The starting design is a nanobody that sits against a helical face of the cell division protein SepF, with CDR3 reaching a neighboring strand.

Target sequence: MGIFDVFKGKKSSEDSVEFPEEEKTKERMHIRIESIGGLGDVERVASYVKQGNIILIKVKDLQKNDVGLFQTCLQKMKRLTTQFNWDMVALPEGYVLVTPSFARIERPEE

Starting design: EVQLVESGGGLVQAGGSLRLSCVASGITIKDHFMAWYRQPPGNERDWVATIFESKTAYADSVKGRFTVSRDNAKNTLYLQMNSLEPEDTATYYCWDFYYDIWGQGTLVTVSS

Backbone model:
């Protein structure tokens, strides 16, 4: 167990997606853990999502310390999510997960 | 089924008061981050008030006139609206952050 990664690395022969050639992509998807303390941090997180990152945002401290500021940040995040067709969900223990348009968050109680 | 149902809207004269209720079913809303929004006719939804645990926050336009509260035993969120103005005319929605669900809304009309 633990050495199955080689399977995943040989996807170029998966011609079910007959590309005009394998496009060289610099992309490596990242999952980032971030905190927000204000609107400037929302802008920074948004830039990461635009780059194709999945962002896990720790919001508990902001929620507890400044409910109004968190509400403002949340409204901006919701507007960006609509604008760019992202997905966003609250998670237990004061986290928010935001995903770029190519990823959808499956809710556990569908 | 998870559901929020608002009630308490109606027609009221300027200067009057109303209390809106939002009853949750299928979930327990204790300590949830929840909010009231309103949508004036022909406009976008605007934030009104938020509650998280026992802390609250209000839009500037309603501070001092509106109070958000929660009764955990009744699984119900309230919005007490005093000193109503015609500009408060809107459909009022409650919203739960964790489930990202809205109620169907309750219409408040404030006449001069």
């Amino acid at each position: 167990m633990g050495i199955f990664d080689v399977f995943k690395g040989k996807k170029s022969s998966e011609d079910s997606v007959e590309f005009p050639e394998e496009e060289k992509t610099k992309e490596r998807m990242h999952i980032r853990i971030e905190s927000i303390g204000g609107l400037g941090d929302v802008e920074r997180v948004a830039s990461y999502v635009k780059q194709g990152n999945i962002i896990l945002i720790k919001v508990k401290d902001l929620q507890k310390n400044d409910v109004g500021l968190f509400q403002t940040c949340l409204q901006k995040m919701k507007r960006l999510t609509t604008q760019f067709n992202w997905d966003m969900v609250a998670l237990p223990e004061g986290y928010v997960l935001v995903t770029p348009s190519f990823a959808r968050i499956e809710r556990p109680e569908e | 089924e998870v559901q929020l149902v608002e009630s308490g809207g109606g027609l009221v004269q300027a200067g009057g008061s109303l209390r809106l209720s939002c009853v949750a079913s299928g979930i327990t809303i204790k300590d949830h981050f929840m909010a009231w929004y309103r949508q004036p006719p022909g406009n976008e939804r605007d934030w009104v008030a938020t509650i998280f645990e026992s802390k609250t926050a209000y839009a500037d336009s309603v501070k001092g006139r509106f109070t958000v509260s929660r009764d955990n035993a009744k699984n119900t969120l309230y919005l007490q609206m005093n000193s109503l103005e015609p500009e408060d005319t809107a459909t009022y929605y409650c919203w739960d952050f964790y489930y990202d669900i809205w109620g169907q809304g309750t219409l408040v009309t404030v006449s001069s």

Numbering is sequential along each chain, not by an antibody scheme. Binder F33, W95 and F97 cover a hydrophobic patch around target F70 and L74. CDR2 lies against target Q63, K64 and V67, while binder Y37 and T50 hydrogen-bond to target Q71. All structures and effects on binding are computed, not measured. Each candidate modifies the working design, the best so far.

F33Y with E53R comes out far behind the start in the prediction. Binder F33 had rested against target Q63, F70 and Q71, and binder E53 had formed a salt bridge with target K64. Arginine may turn that attraction into repulsion, but the candidate cannot be placed reliably.

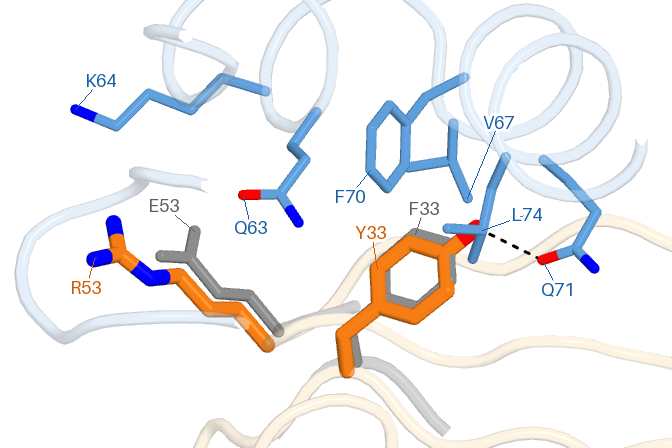
F33Y and E53R near target Q63, K64 and F70, with old side chains gray, new ones orange and target residues blue. Here and below, any dashes link polar atoms that lie close in one sampled model; a bond that most other predictions lack is treated as absent in the text.

F52Y with Y99R comes out ahead and becomes the working design. Binder Y52 keeps the ring's contacts with target Q63, K64 and V67. Position 99, previously without a stable partner, gains a salt bridge to target E110, which may outweigh the nearby positive charge of target R107.

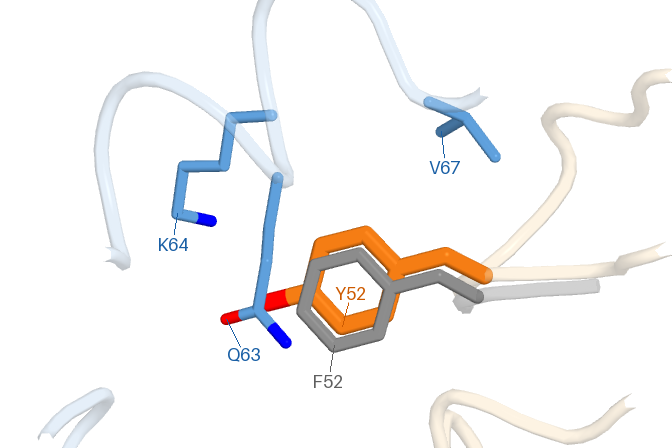
F52Y beside target Q63, K64 and V67.

The prediction puts F97I with D100Y far behind, with no dependable binding geometry. Binder F97 had filled the patch at target F70, L74, A90 and V96, while binder D100 had paired with target K78. Losing the broad ring or fitting a bulky one at 100 could be responsible.

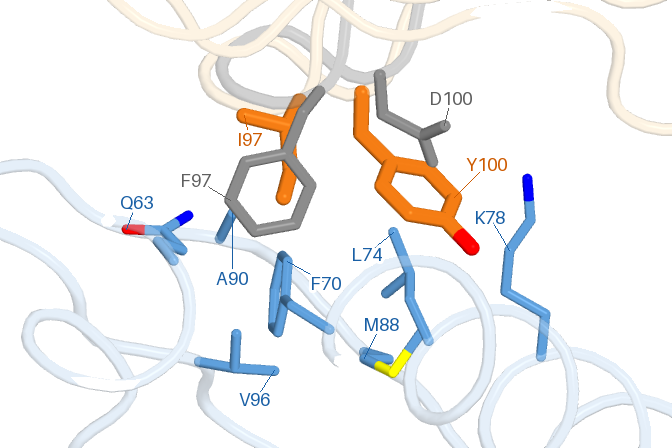
F97I and D100Y near target F70, L74 and K78.

F33Y, F97H and D100E together also fall far behind, and the nanobody's placement is uncertain. Glutamate keeps the charge that paired with target K78 but lengthens its reach. Histidine is more polar than phenylalanine and may suit target F70 and L74 poorly.

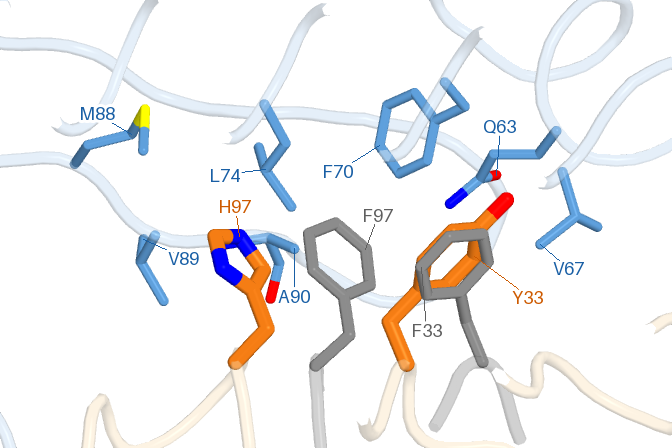
F97H and F33Y near target F70, L74 and A90.

W95K with R99L comes out behind. Binder W95 had touched target L74, and binder R99 had paired with target E110; neither replacement finds a lasting partner. A new salt bridge from binder D100 to target R107 apparently does not make up for the losses.

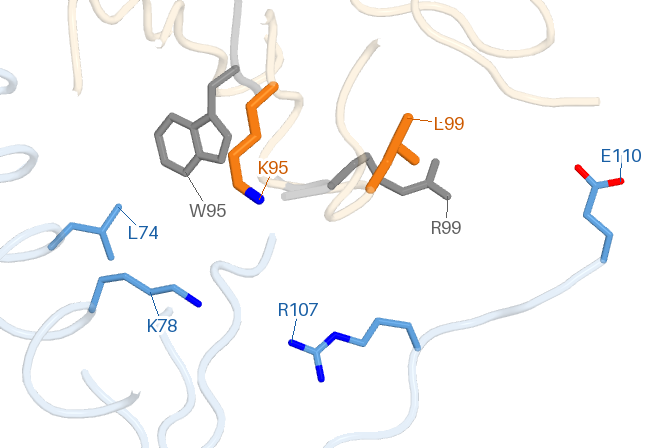
R99L and W95K near target L74, R107 and E110.

F33Y with D100S moves ahead in the prediction, and both changes are kept. The nanobody shifts on the target. Binder Y33 hydrogen-bonds to target Q63 and lies against target F70, A90 and L91. Position 100 trades its salt bridge with target K78 for hydrogen bonds to target R107 and the M88 backbone, a setting that seems to suit serine. F33Y also appears in two losing candidates, so its context evidently matters.

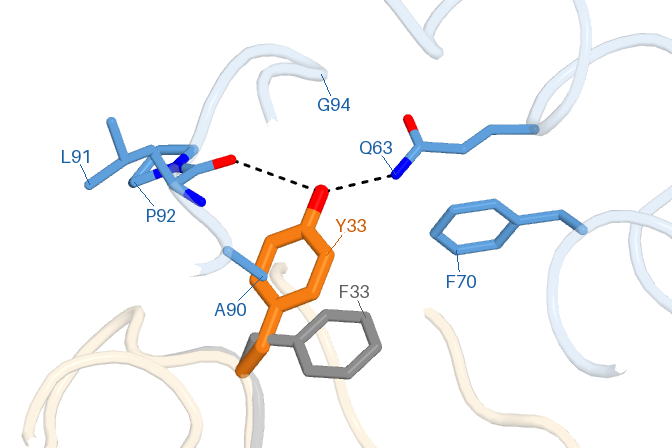
F33Y near target Q63, F70 and A90, with the old binder laid onto the new pose.

T28K, Y52L and R99Y come out ahead and are all carried forward. Position 28 loses its backbone hydrogen bond to target E110, while leucine at 52 preserves packing against target Q63 and F70. Binder Y99 gives up the salt bridge to target E110 but still lies along target R107 and bonds to the target P108 backbone. Removing a positive charge beside that arginine may help, as may new contacts from binder K55 to target Q63 and V67 and from binder Y98 to target P92.

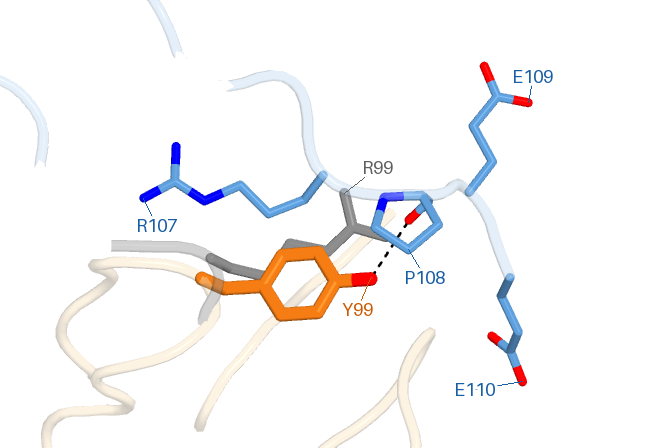
R99Y beside target R107, P108 and E110.

Y33P with S100T drops far behind, and the model finds no reliable fit. Proline lacks the aromatic ring that covered target F70 and the hydroxyl that could bond to target Q63. Threonine keeps a hydroxyl at 100, though its extra methyl may crowd target M88.

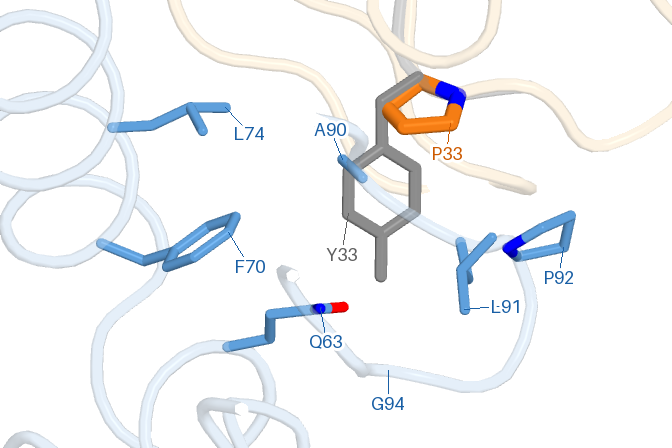
Y33P near target Q63, F70 and A90, laid onto the working design's pose.

With I27V, W95Y and Y99N, the candidate lands far behind. Position 27 is only marginally involved, and tyrosine at 95 still meets target K78. Binder N99 makes a backbone hydrogen bond to target R107 but loses the ring's packing there and the bond to target P108. Binder Y37 and L52 also lose contacts, suggesting a generally looser fit.

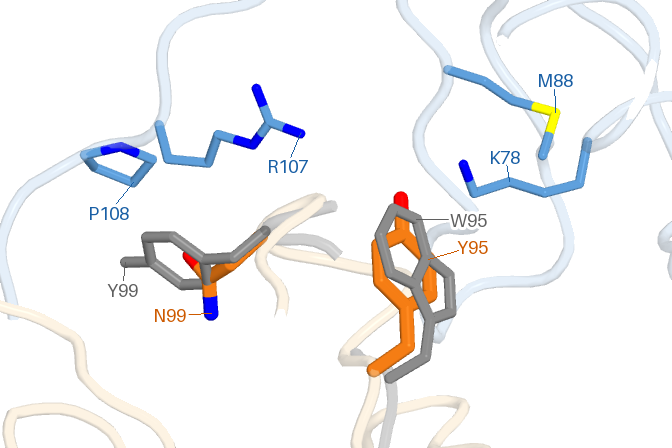
Y99N and W95Y near target K78, R107 and P108.

I27H, L52M and F97S finish far behind in the prediction, with no clear position on the target. Binder F97 had nestled against target L74, K78 and M88. Serine is too small to cover that surface, a plausible cause that these combined changes do not isolate.

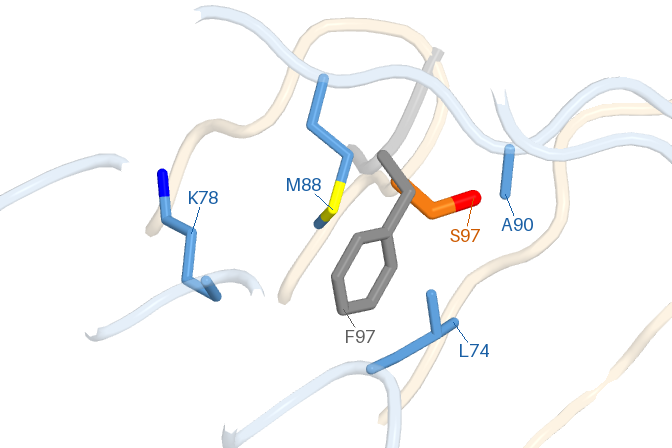
F97S near target L74, K78 and M88.

Combining I27A, L52N and W95H leaves the candidate far behind. Histidine still reaches target K78, and position 27 remains peripheral. Binder N52 only grazes target Q63 and loses leucine's contact with target F70, whose ring probably prefers a nonpolar neighbor. Binder Y37, W47 and T50 each lose some packing too.

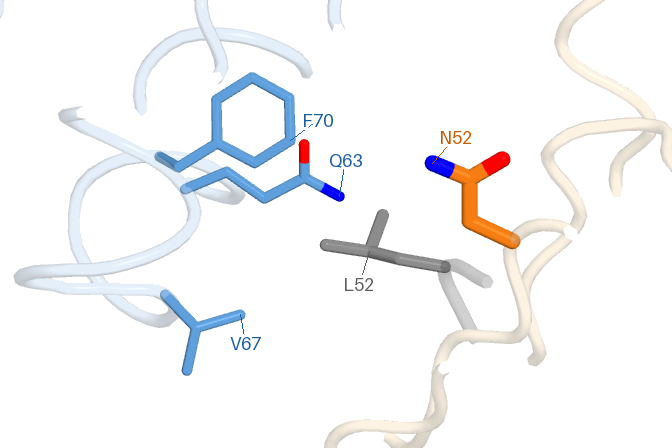
L52N near target Q63, V67 and F70.

I27R with T50K comes out far behind and cannot be positioned with confidence. Binder T50 had both touched and hydrogen-bonded to target Q71. A long, charged lysine may not fit that close contact.

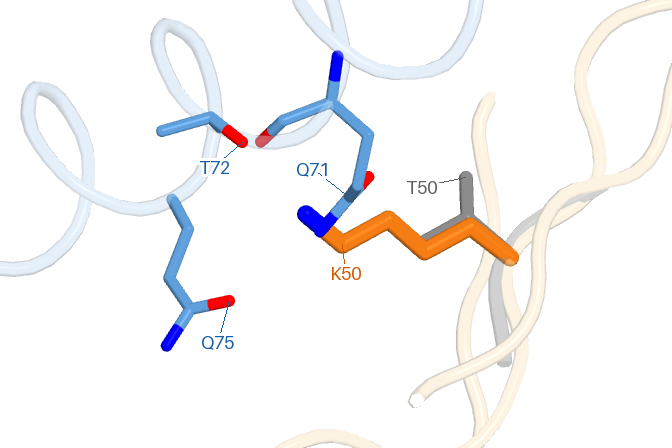
T50K near target Q71 and Q75, laid onto the working design's pose.

The prediction places D31N, Y99E and S100D far behind, leaving the interface unresolved. Binder D31 had touched target P92, while binder Y99 and S100 had engaged target R107 and nearby backbone. Negative charges might be expected to attract that arginine, but apparently cannot replace the packing and hydrogen bonds.

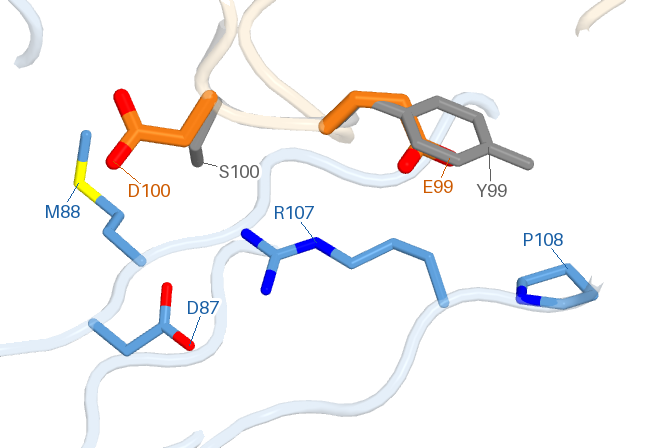
S100D and Y99E near target D87, M88 and R107, laid onto the working design's pose.

G26K with F97A falls far behind, without a trustworthy arrangement. Binder G26 had only brushed target E110, although glycine may matter for loop shape. Alanine removes the ring that lay against target L74, K78 and M88, probably leaving a gap.

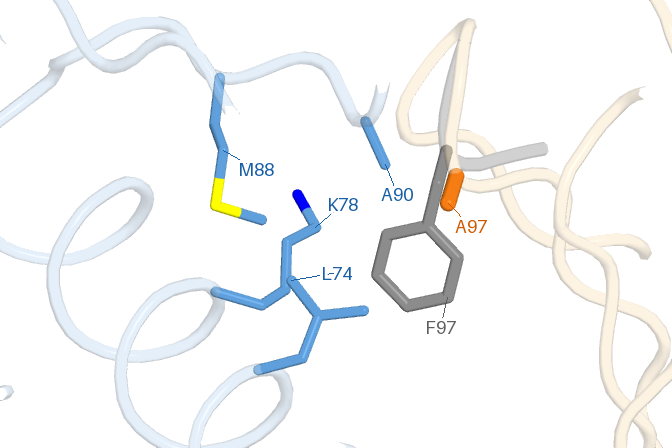
F97A near target L74, K78 and M88.

E53S, W95Q and Y98M come out far behind, and their new contacts are uncertain. Binder E53 is peripheral in the working design, but binder W95 leans on target K78, and binder Y98 spans target V89, L91, P92, R107 and P108. Two flexible chains probably cover less than the two rings.

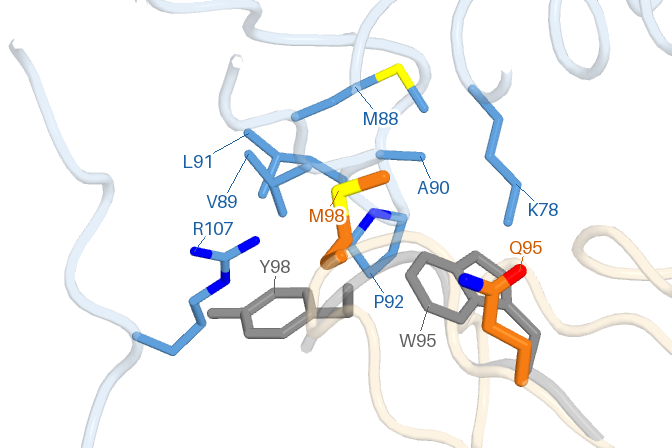
Y98M and W95Q near target K78, P92 and R107, laid onto the working design's pose.

With G26I, Y33K and S100I, the candidate is far behind in the prediction and has no settled orientation. Lysine would bring a charge to the nonpolar patch at target F70 and A90. Isoleucine would add bulk and remove a hydroxyl where binder S100 bonds to target M88 and R107.

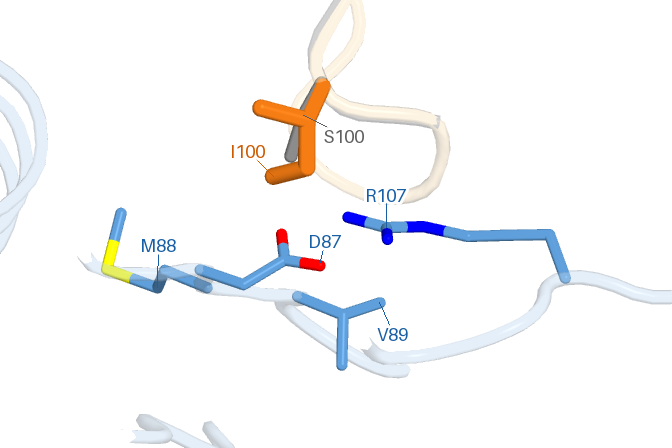
S100I near target M88 and R107, laid onto the working design's pose.

G26N, F97L and S100P end up far behind, again without a reliable fit. Leucine is hydrophobic but lacks the flat face that met target L74 and M88. Proline removes both serine's hydroxyl and its backbone NH, which may disrupt the bonds to target M88 and R107.

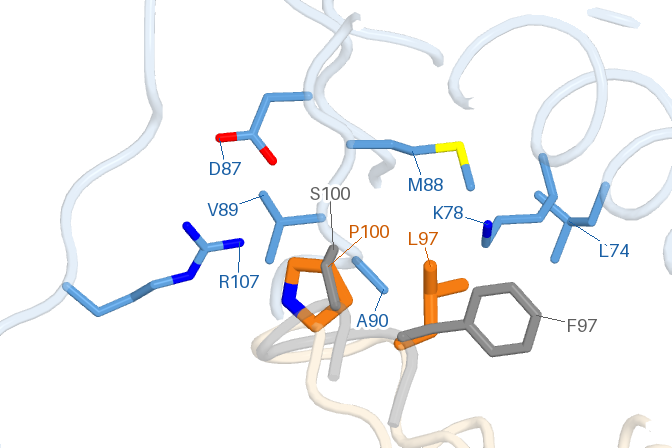
F97L and S100P near target L74, M88 and R107.

The best design overall is the working design reached with T28K, Y52L and R99Y. It comes out far ahead of the start in the prediction, with a confidently modelled interface. Its net changes are T28K, F33Y, F52L and D100S, since position 99 returns to tyrosine.

Final design: EVQLVESGGGLVQAGGSLRLSCVASGIKIKDHYMAWYRQPPGNERDWVATILESKTAYADSVKGRFTVSRDNAKNTLYLQMNSLEPEDTATYYCWDFYYSIWGQGTLVTVSS

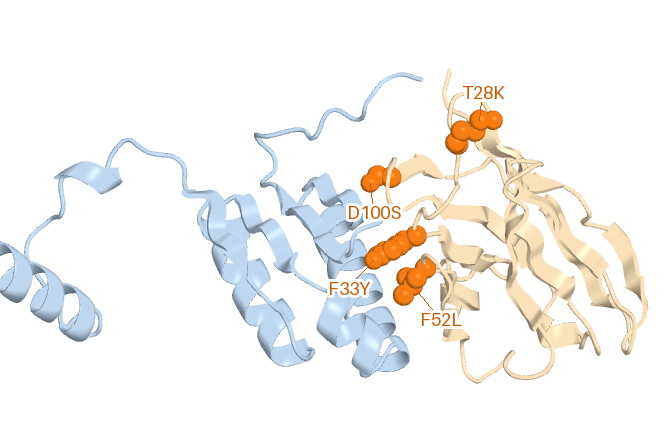
The final complex, with the target pale blue, the binder pale orange and side chains that differ from the start as orange spheres.

The predictions favor aromatic cover over this target's helical face and neighboring strand, although changes made in groups leave each preference an inference. Binder Y33 covers target F70 and bonds to target Q63. Binder F97 lies against target L74, K78 and M88 and pairs its backbone with target A90, while binder W95 meets target K78, and binder Y98 and Y99 pack around target R107.

Around these rings, the predictions favor small hydroxyl side chains, with binder S100 at target M88 and R107 and binder T50 at target Q71, plus a nonpolar residue such as binder L52 beside target F70. They disfavor candidates that replace F97, W95 or Y98, put proline or lysine at binder 33, lysine at 50 or asparagine at 52, make 99 and 100 both acidic, or add bulk at 100. Close packing and hydrogen bonds appear to count for more than salt bridges, none of which remains in the final modelled interface.